The starting design is an 81-residue minibinder with three helices, modeled against a nuclear transport factor 2 family protein from Rhizobium leguminosarum.

Target sequence: MQSSAAAILERWSEAERRGSALDLLEVLADQFVGVGPVGFVLSRETWVARFADGWAYESLVLDDVTFRGAGDWRIGVGTVSQEGVFQGRRTEGRFRATFVLDIGHGKVVAIQFTPIAEPPKTVKT

Starting design: HRRRRRRSAREIRRAFEEALREIVRRARERGGSAREVVEQLFEAGERILERYEGDLSDDELESFLSFFLQNMAFAVAAVRD

The predicted pose of the binder on its target:
């Protein structure tokens, strides 16, 4: 049986992929905080506002996610691979991601991304 | 060769991160629009890459542009906080 934590992350990633502010507001806790790859701290509302600011996903994949914790909370750690468009330009990225999850209420409470140091990719079309 | 390329890549990343932070800091203080922030970030990125023109392969440039664009999206959002 898939864990409650995995189900919450699937809802989050689907909301991100669709660029759905409404779906994100449903899955992000009221006190949500997000931390981007170079350390910018974003509130729930500004995390959601990324789509209005021109960010759009083409793909978002979570891999190798492990969970720890007990009771009503979990910490998830995994790899986020994403493709997107910002200001008309395609971009790709891979991050180690940490998720703080309130499984008692079905919410993502915090996200932090860290860039993964990797060799440059081959040319893409 | 490798040592020169690695040194320039580190310098570009540092310069890029500094520009991101400074532009966001000023925009928060003065209430700059998201559009103005995006324009400033693209201008800074162009100047940084011009400074290091020729030090990076085409693949390295594409990789830095991709990283730059993703962090621009977070920087623009951060102005609102």
């Amino acid at each position: 049986m898939q864990s409650s934590a995995a189900a919450i992350l699937e809802r989050w990633s689907e909301a991100e992929r669709r660029g759905s502010a409404l779906d994100l507001l449903e899955v992000l806790a009221d006190q949500f905080v997000g931390v981007g790859p170079v350390g910018f701290v974003l509130s729930r509302e500004t995390w959601v506002a990324r789509f209005a600011d021109g960010w759009a996903y083409e793909s978002l994949v979570l891999d190798d996610v492990t969970f720890r914790g007990a009771g009503d909370w979990r910490i998830g750690v995994g790899t986020v691979s994403q493709e997107g468009v910002f200001q008309g330009r395609r971009t790709e990225g891979r991050f180690r991601a940490t998720f703080v999850l309130d499984i008692g209420h079905g919410k993502v409470v915090a996200i932090q991304f860290t860039p993964i140091a990797e060799p440059p990719k081959t040319v893409k079309t | 060769h490798r040592r020169r390329r690695r040194r320039s890549a580190r310098e570009i990343r540092r310069a890029f991160e500094e520009a991101l932070r400074e532009i966001v800091r000023r925009a928060r203080e003065r209430g700059g629009s998201a559009r103005e922030v995006v324009e400033q970030l693209f201008e800074a990125g162009e100047r940084i890459l011009e400074r290091y023109e020729g030090d990076l392969s085409d693949d390295e440039l594409e990789s830095f542009l991709s990283f730059f664009l993703q962090n621009m999206a977070f920087a623009v959002a951060a102005v609102r906080d």

Helix 3 supplies most of the interface. Its S66 and Q70 hydrogen-bond to the target strand carrying T91 and E92, its A73 meets target W55 and F86, and its F74 lies among target G36, P37, L42, W47, R50 and F113. Beyond the helix, binder R80 forms a salt bridge with target D53. Helix 1 rests against target V38 and F40, and helix 2 against target Q87 and R89.

All structures and binding outcomes here are computed, and none has been checked by experiment. Each design is built from, and compared with, the best one so far, called the reference.

## Design 1: Q70S+F74L

Following Q70S+F74L, the target is predicted to be bound less well than by the reference. Binder Q70 hydrogen-bonds to target Q82, T91 and the E92 backbone, while F74 fills the largely nonpolar patch around target P37 and W47. Both replacements are smaller and may fall short of these partners, but the variant has no reliable placement, and neither can be blamed alone.

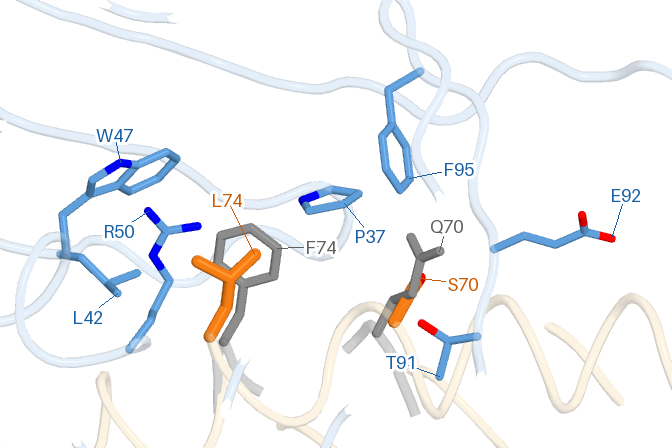
Q70S+F74L near target P37, W47, T91 and E92, with old side chains gray, new ones orange and target residues blue. Dashes in these pictures mark polar contacts in a single prediction; the text goes by what most predictions agree on, which may be fewer bonds.

## Design 2: Q70P

For Q70P, the computed call is weaker binding than the reference. Proline cannot make glutamine's side-chain hydrogen bonds to the target strand, and it lacks the backbone NH that helps hold a helix together. Local distortion of helix 3 is a plausible cause, though the complex is too uncertain to show it.

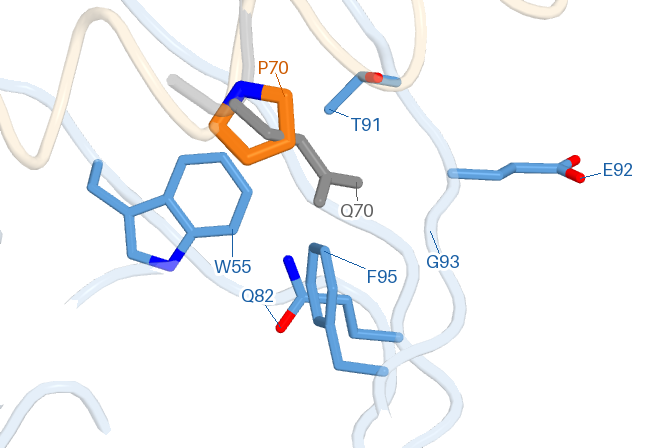
Q70P beside target Q82, T91, E92 and F95.

## Design 3: L20N

The modeling suggests that L20N greatly loosens binding compared with the reference. Binder L20, on helix 1, lies against target F40, and with asparagine no dependable binding arrangement emerges. A small polar amide is probably a poor substitute for leucine against this aromatic ring.

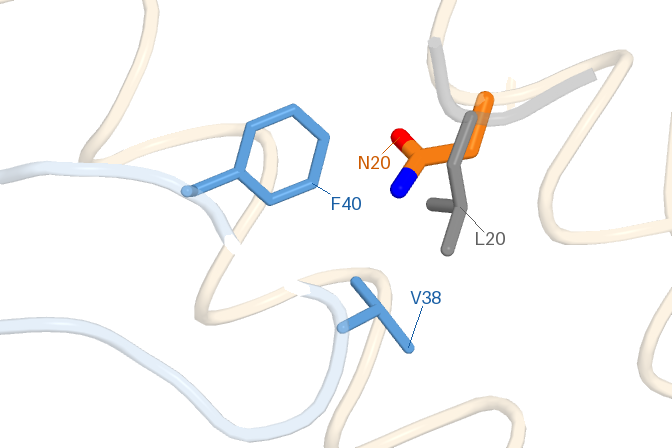
L20N near target V38 and F40, with the variant laid onto the reference pose.

## Design 4: F67L+M72Q

If F67L+M72Q is introduced, the predicted verdict is impaired binding. In the reference, helix 3 places F67 against target V38 and P115, and M72 against target F86. Shrinking one side chain and making the other polar may thin this nonpolar cover, but the new contacts cannot be assigned with confidence. The starting design remains the reference.

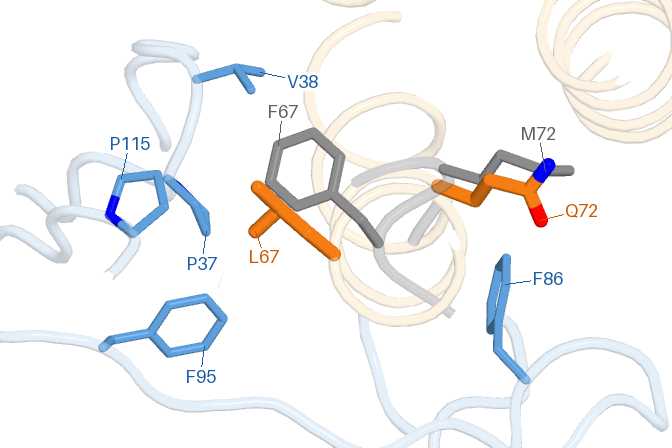
F67L+M72Q with target V38, F86 and P115.

## Design 5: A73P+D81K

Swapping in A73P+D81K is expected to make a far stronger binder. In helix 3, P73 keeps alanine's contacts with target W55 and F86 and also reaches R50. At the binder's end, K81 finds no stable partner, giving up aspartate's hydrogen bonds to target S43 and T46. Elsewhere, binder R21 now meets target F40 and binder R80 meets target A49, while binder Q70 loses its bond to the target E92 backbone.

The proline ring may fit the aromatic surface more fully than a methyl group, although this pair alone cannot assign the credit. Both replacements carry forward in the new reference.

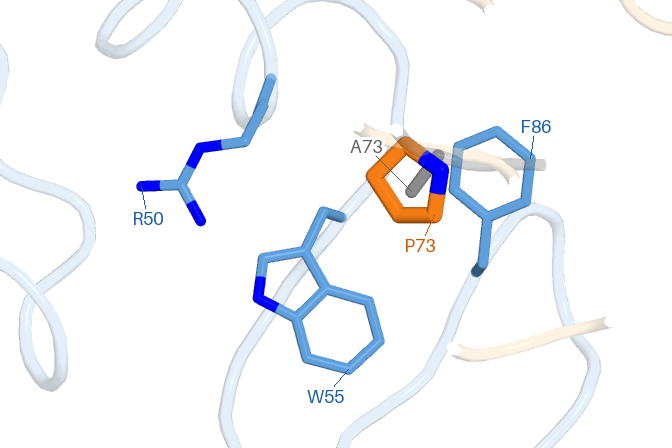
A73P among target R50, W55 and F86.

## Design 6: F74Q+V76Y

Carrying F74Q+V76Y, the binder forms a much weaker predicted interaction than the reference. Glutamine removes the ring that sits against target P37, W47 and F113, and tyrosine adds bulk where binder V76 touches target D53. Lost packing, crowding or both could be responsible, as the model settles on no trustworthy complex.

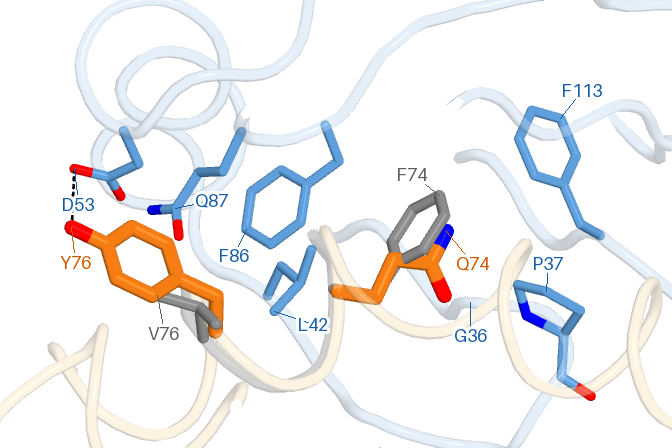
F74Q+V76Y near target P37, D53, F86 and F113.

## Design 7: E17Q+L69M

After E17Q+L69M, the target is predicted to be held less tightly than by the reference. Binder Q17 still touches target V38. On helix 3, M69 keeps leucine's contacts with target R89 and T91 and adds F86, and binder Q70 regains its bond to the target E92 backbone. These contacts do not explain the decline.

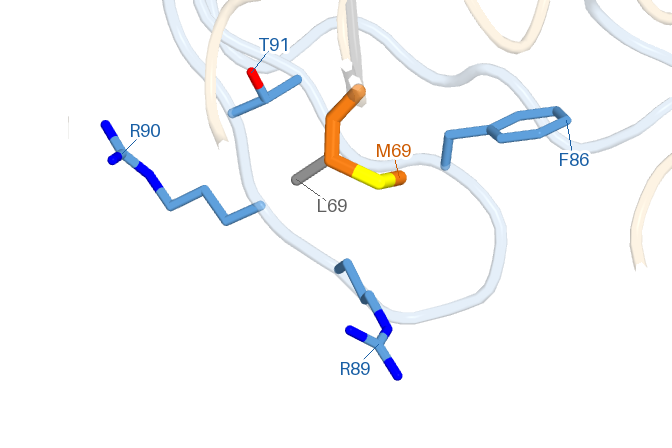
L69M beside target F86, R89 and T91.

## Design 8: F42A+V76E

The computed call on F42A+V76E is greatly weakened binding, with no credible docked arrangement. Alanine strips helix 2 of the ring that lies against target R89. Glutamate puts a negative charge where binder V76 meets the acidic target D53, so repulsion may add to the lost packing.

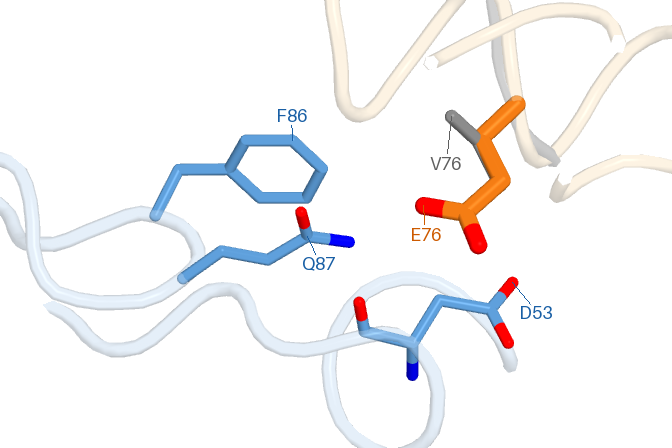
V76E near target D53, F86 and Q87.

## Design 9: F42Y+R80Y

The modeled complex suggests that F42Y+R80Y loosens binding sharply. Binder Y42 preserves the contact with target R89. Binder Y80, however, only grazes target T46, whereas arginine lies along T46 and A49 and pairs with D53. That loss is the more visible explanation, though a cost from the new hydroxyl at position 42 cannot be excluded.

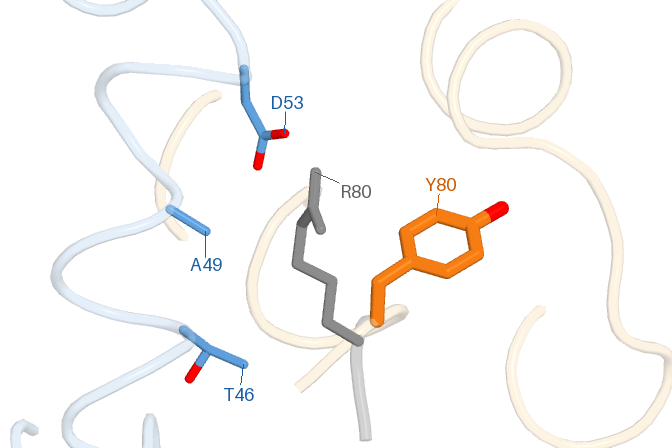
R80Y with target T46, A49 and D53.

## Design 10: P73T

With P73T introduced, the prediction is poorer binding. Threonine still contacts target W55 and F86 but, like the original alanine, misses R50. This single replacement shows a preference for proline over threonine here, perhaps through the ring's fit, and supports a role for A73P in the earlier gain.

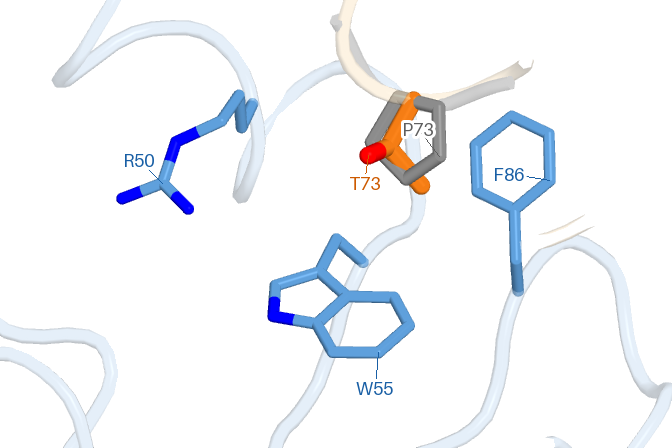
P73T among target R50, W55 and F86.

## Design 11: R21Y

Swapping in R21Y gives a stronger predicted binder. On helix 1, tyrosine retains arginine's hydrogen bond to the target V38 backbone and its contact with F40, and adds packing against V38. The binder's own V38 also gains target F86, and its F74 gains target F40. An aromatic ring with a polar tip seems well suited to a nonpolar surface with exposed backbone. This design becomes the reference.

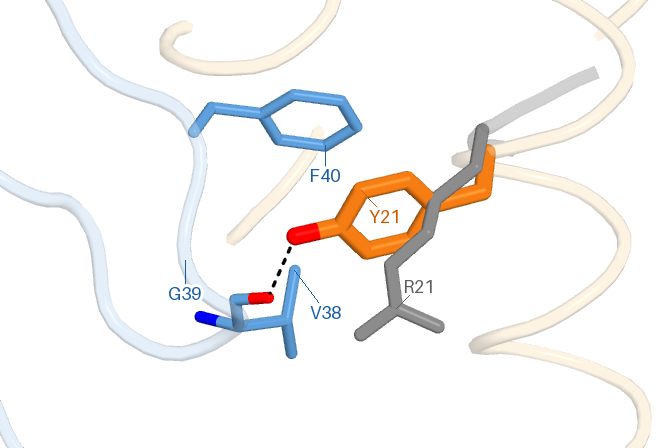
R21Y against target V38, G39 and F40.

## Design 12: L69V+F74I

With L69V+F74I, the modeled interaction roughly matches that of the reference. Binder V69 still meets target R89 and T91. Binder I74 keeps target G36 and F40 and picks up L42, but leaves P37, W47, R50 and F113. The broad reach of phenylalanine is apparently dispensable in this pairing. Neither replacement is kept.

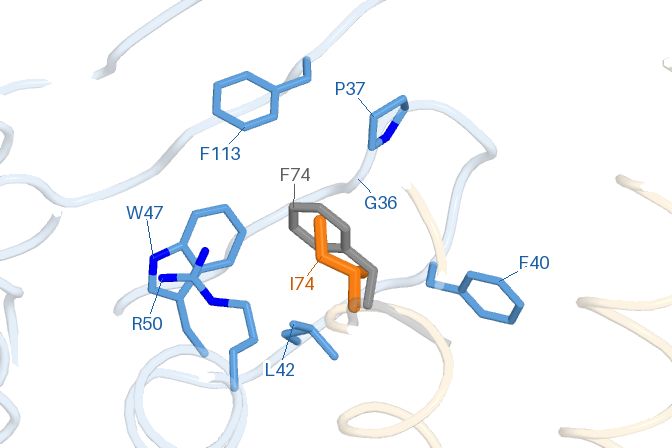
F74I in the patch around target G36, F40, L42 and W47.

## Design 13: E17I+L69I

Following E17I+L69I, the target is expected to be bound better than by the reference. The partners stay the same: target V38 for binder I17, and target R89 and T91 for binder I69. Binder Q70 stops packing against target E92, and binder N71 loses a bond to the target V38 backbone, so the contacts alone do not account for the gain. Isoleucine may suit the nonpolar valine better than glutamate does, but neither replacement is tested alone. Both enter the reference.

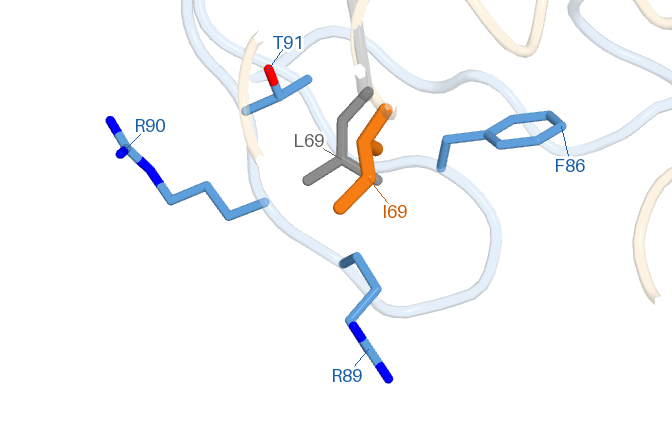
L69I beside target F86, R89 and T91.

## Design 14: Q70H+F74D

For Q70H+F74D, the computed call is essentially unchanged binding. Binder H70 hydrogen-bonds to target Q82 and T91 instead of the E92 backbone, and extends its packing to W55, E92 and G93. Binder D74 touches only target F40 and L42. Elsewhere, binder Y21 gains a bond to the target G39 backbone, while binder S66 loses its bonds to target T91. Gains around histidine may offset the withdrawal from the nonpolar patch, and the reference stands.

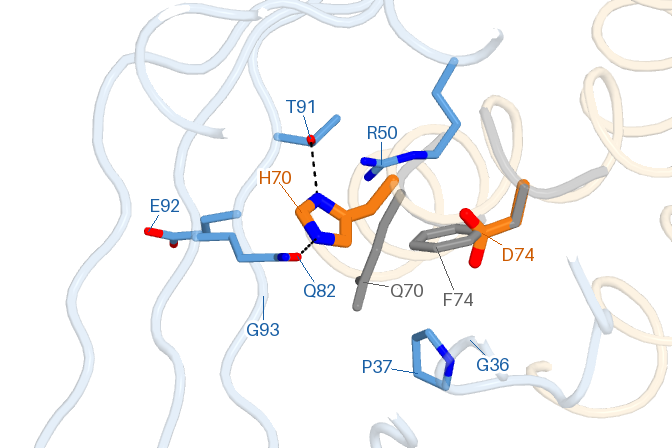
Q70H+F74D near target P37, R50, Q82 and T91.

## Design 15: I69V+R80H

The modeled complex suggests that I69V+R80H leaves binding about where it is, and the pair is not adopted. Valine again preserves contact with target R89 and T91. Binder H80 gives up target T46 and A49 but replaces the salt bridge to D53 with a hydrogen bond and packing. A polar link to this aspartate may be enough.

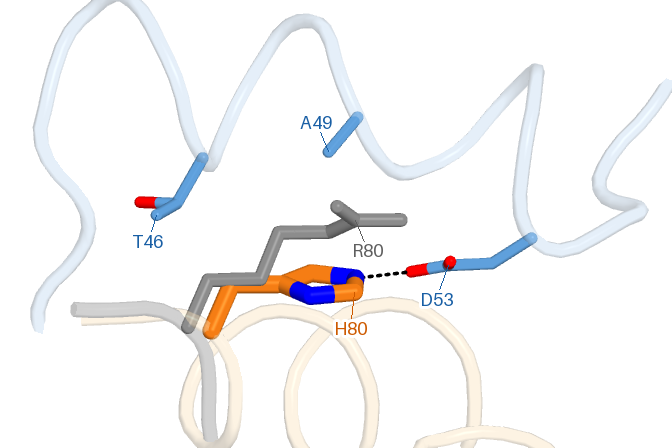
R80H with target T46, A49 and D53.

## Design 16: K81E

If K81E is introduced, the predicted verdict is no real change. Where lysine has no lasting contact, glutamate hydrogen-bonds to target S43 and T46 and touches L42, while binder R80 loses target A49. Bonds at an exposed chain end may barely repay the cost of displacing water and fixing the side chain. K81 stays.

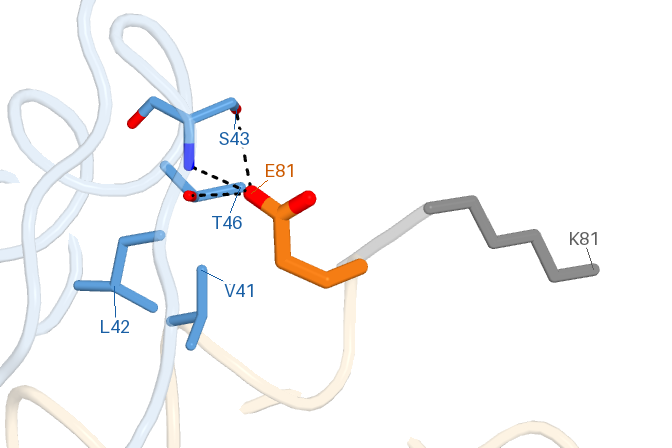
K81E near target L42, S43 and T46, with the old binder laid onto the new pose.

## Design 17: F74R+R80Q

Swapping in F74R+R80Q is expected to leave a far weaker binder, whose position on the target is unresolved. Arginine brings a long, positive side chain into a largely nonpolar patch bordered by target R50, while glutamine removes the charge that pairs with target D53. Either could contribute.

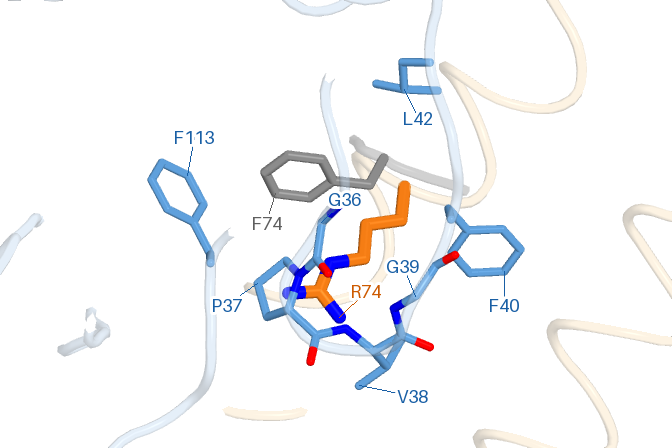
F74R near target P37, F40, L42 and F113, with the variant laid onto the reference pose.

## Design 18: F67Q+Q70A

Carrying F67Q+Q70A, the binder is predicted to bind about as well as the reference. Binder Q67 leaves target V38 and only brushes T91. Binder A70 loses target F95 and the bond to E92, but still touches T91 and makes a backbone hydrogen bond with it. Neither original side chain appears essential in this setting, and the replacements are not carried forward.

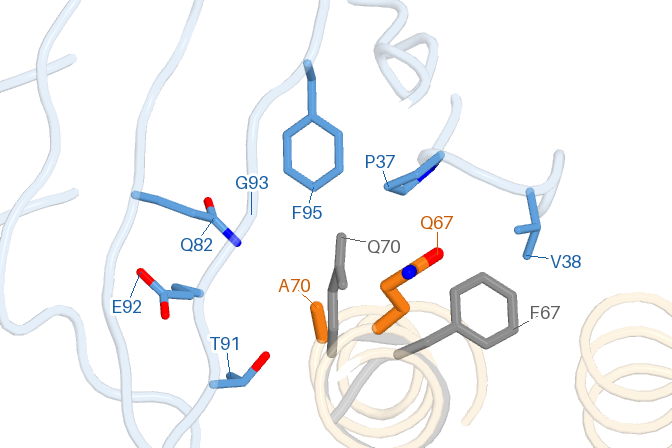
F67Q+Q70A near target V38, T91, E92 and F95.

## The final design and what the target favors

The best design overall is design 13, which carries E17I+R21Y+L69I+A73P+D81K relative to the start. It is predicted to bind far better than the starting design, with a confidently modeled interface.

Final design: HRRRRRRSAREIRRAFIEALYEIVRRARERGGSAREVVEQLFEAGERILERYEGDLSDDELESFLSFFIQNMPFAVAAVRK

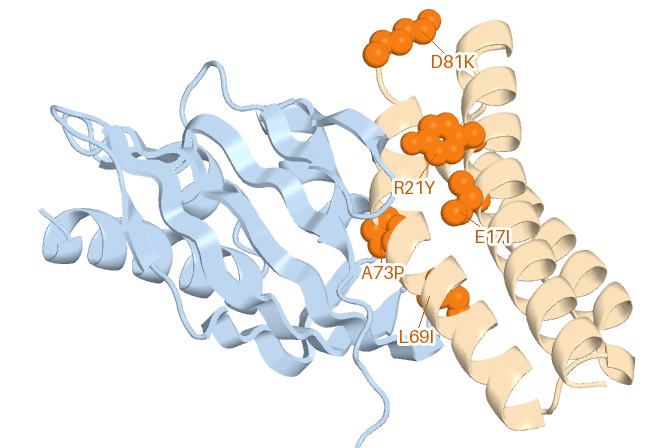
The whole final complex, with the target pale blue, the binder pale orange and side chains that differ from the start as orange spheres.

The predictions favor nonpolar cover from helix 1 over target V38 and F40. The clearest preferences are leucine over asparagine at binder position 20 and tyrosine over arginine at 21, where the side chain both packs and hydrogen-bonds. Isoleucine at 17 is favored in combination with I69.

On helix 3, they favor proline at 73 against target R50, W55 and F86, and a branched aliphatic residue at 69 against target R89 and T91. Binder position 80 appears to need a partner for target D53, such as arginine or histidine. Phenylalanine at binder position 74 has the broadest reach, yet isoleucine and aspartate are tolerated in particular pairings. Binder positions 67 and 70 likewise have some latitude, and extra hydrogen bonds from 81 bring no clear predicted gain.

The predictions disfavor L20N, Q70P and P73T individually. Evidence from pairs also argues against a bulky or acidic residue at binder position 76, arginine or glutamine at 74, removing the ring at 42, and breaking the link from 80 to target D53.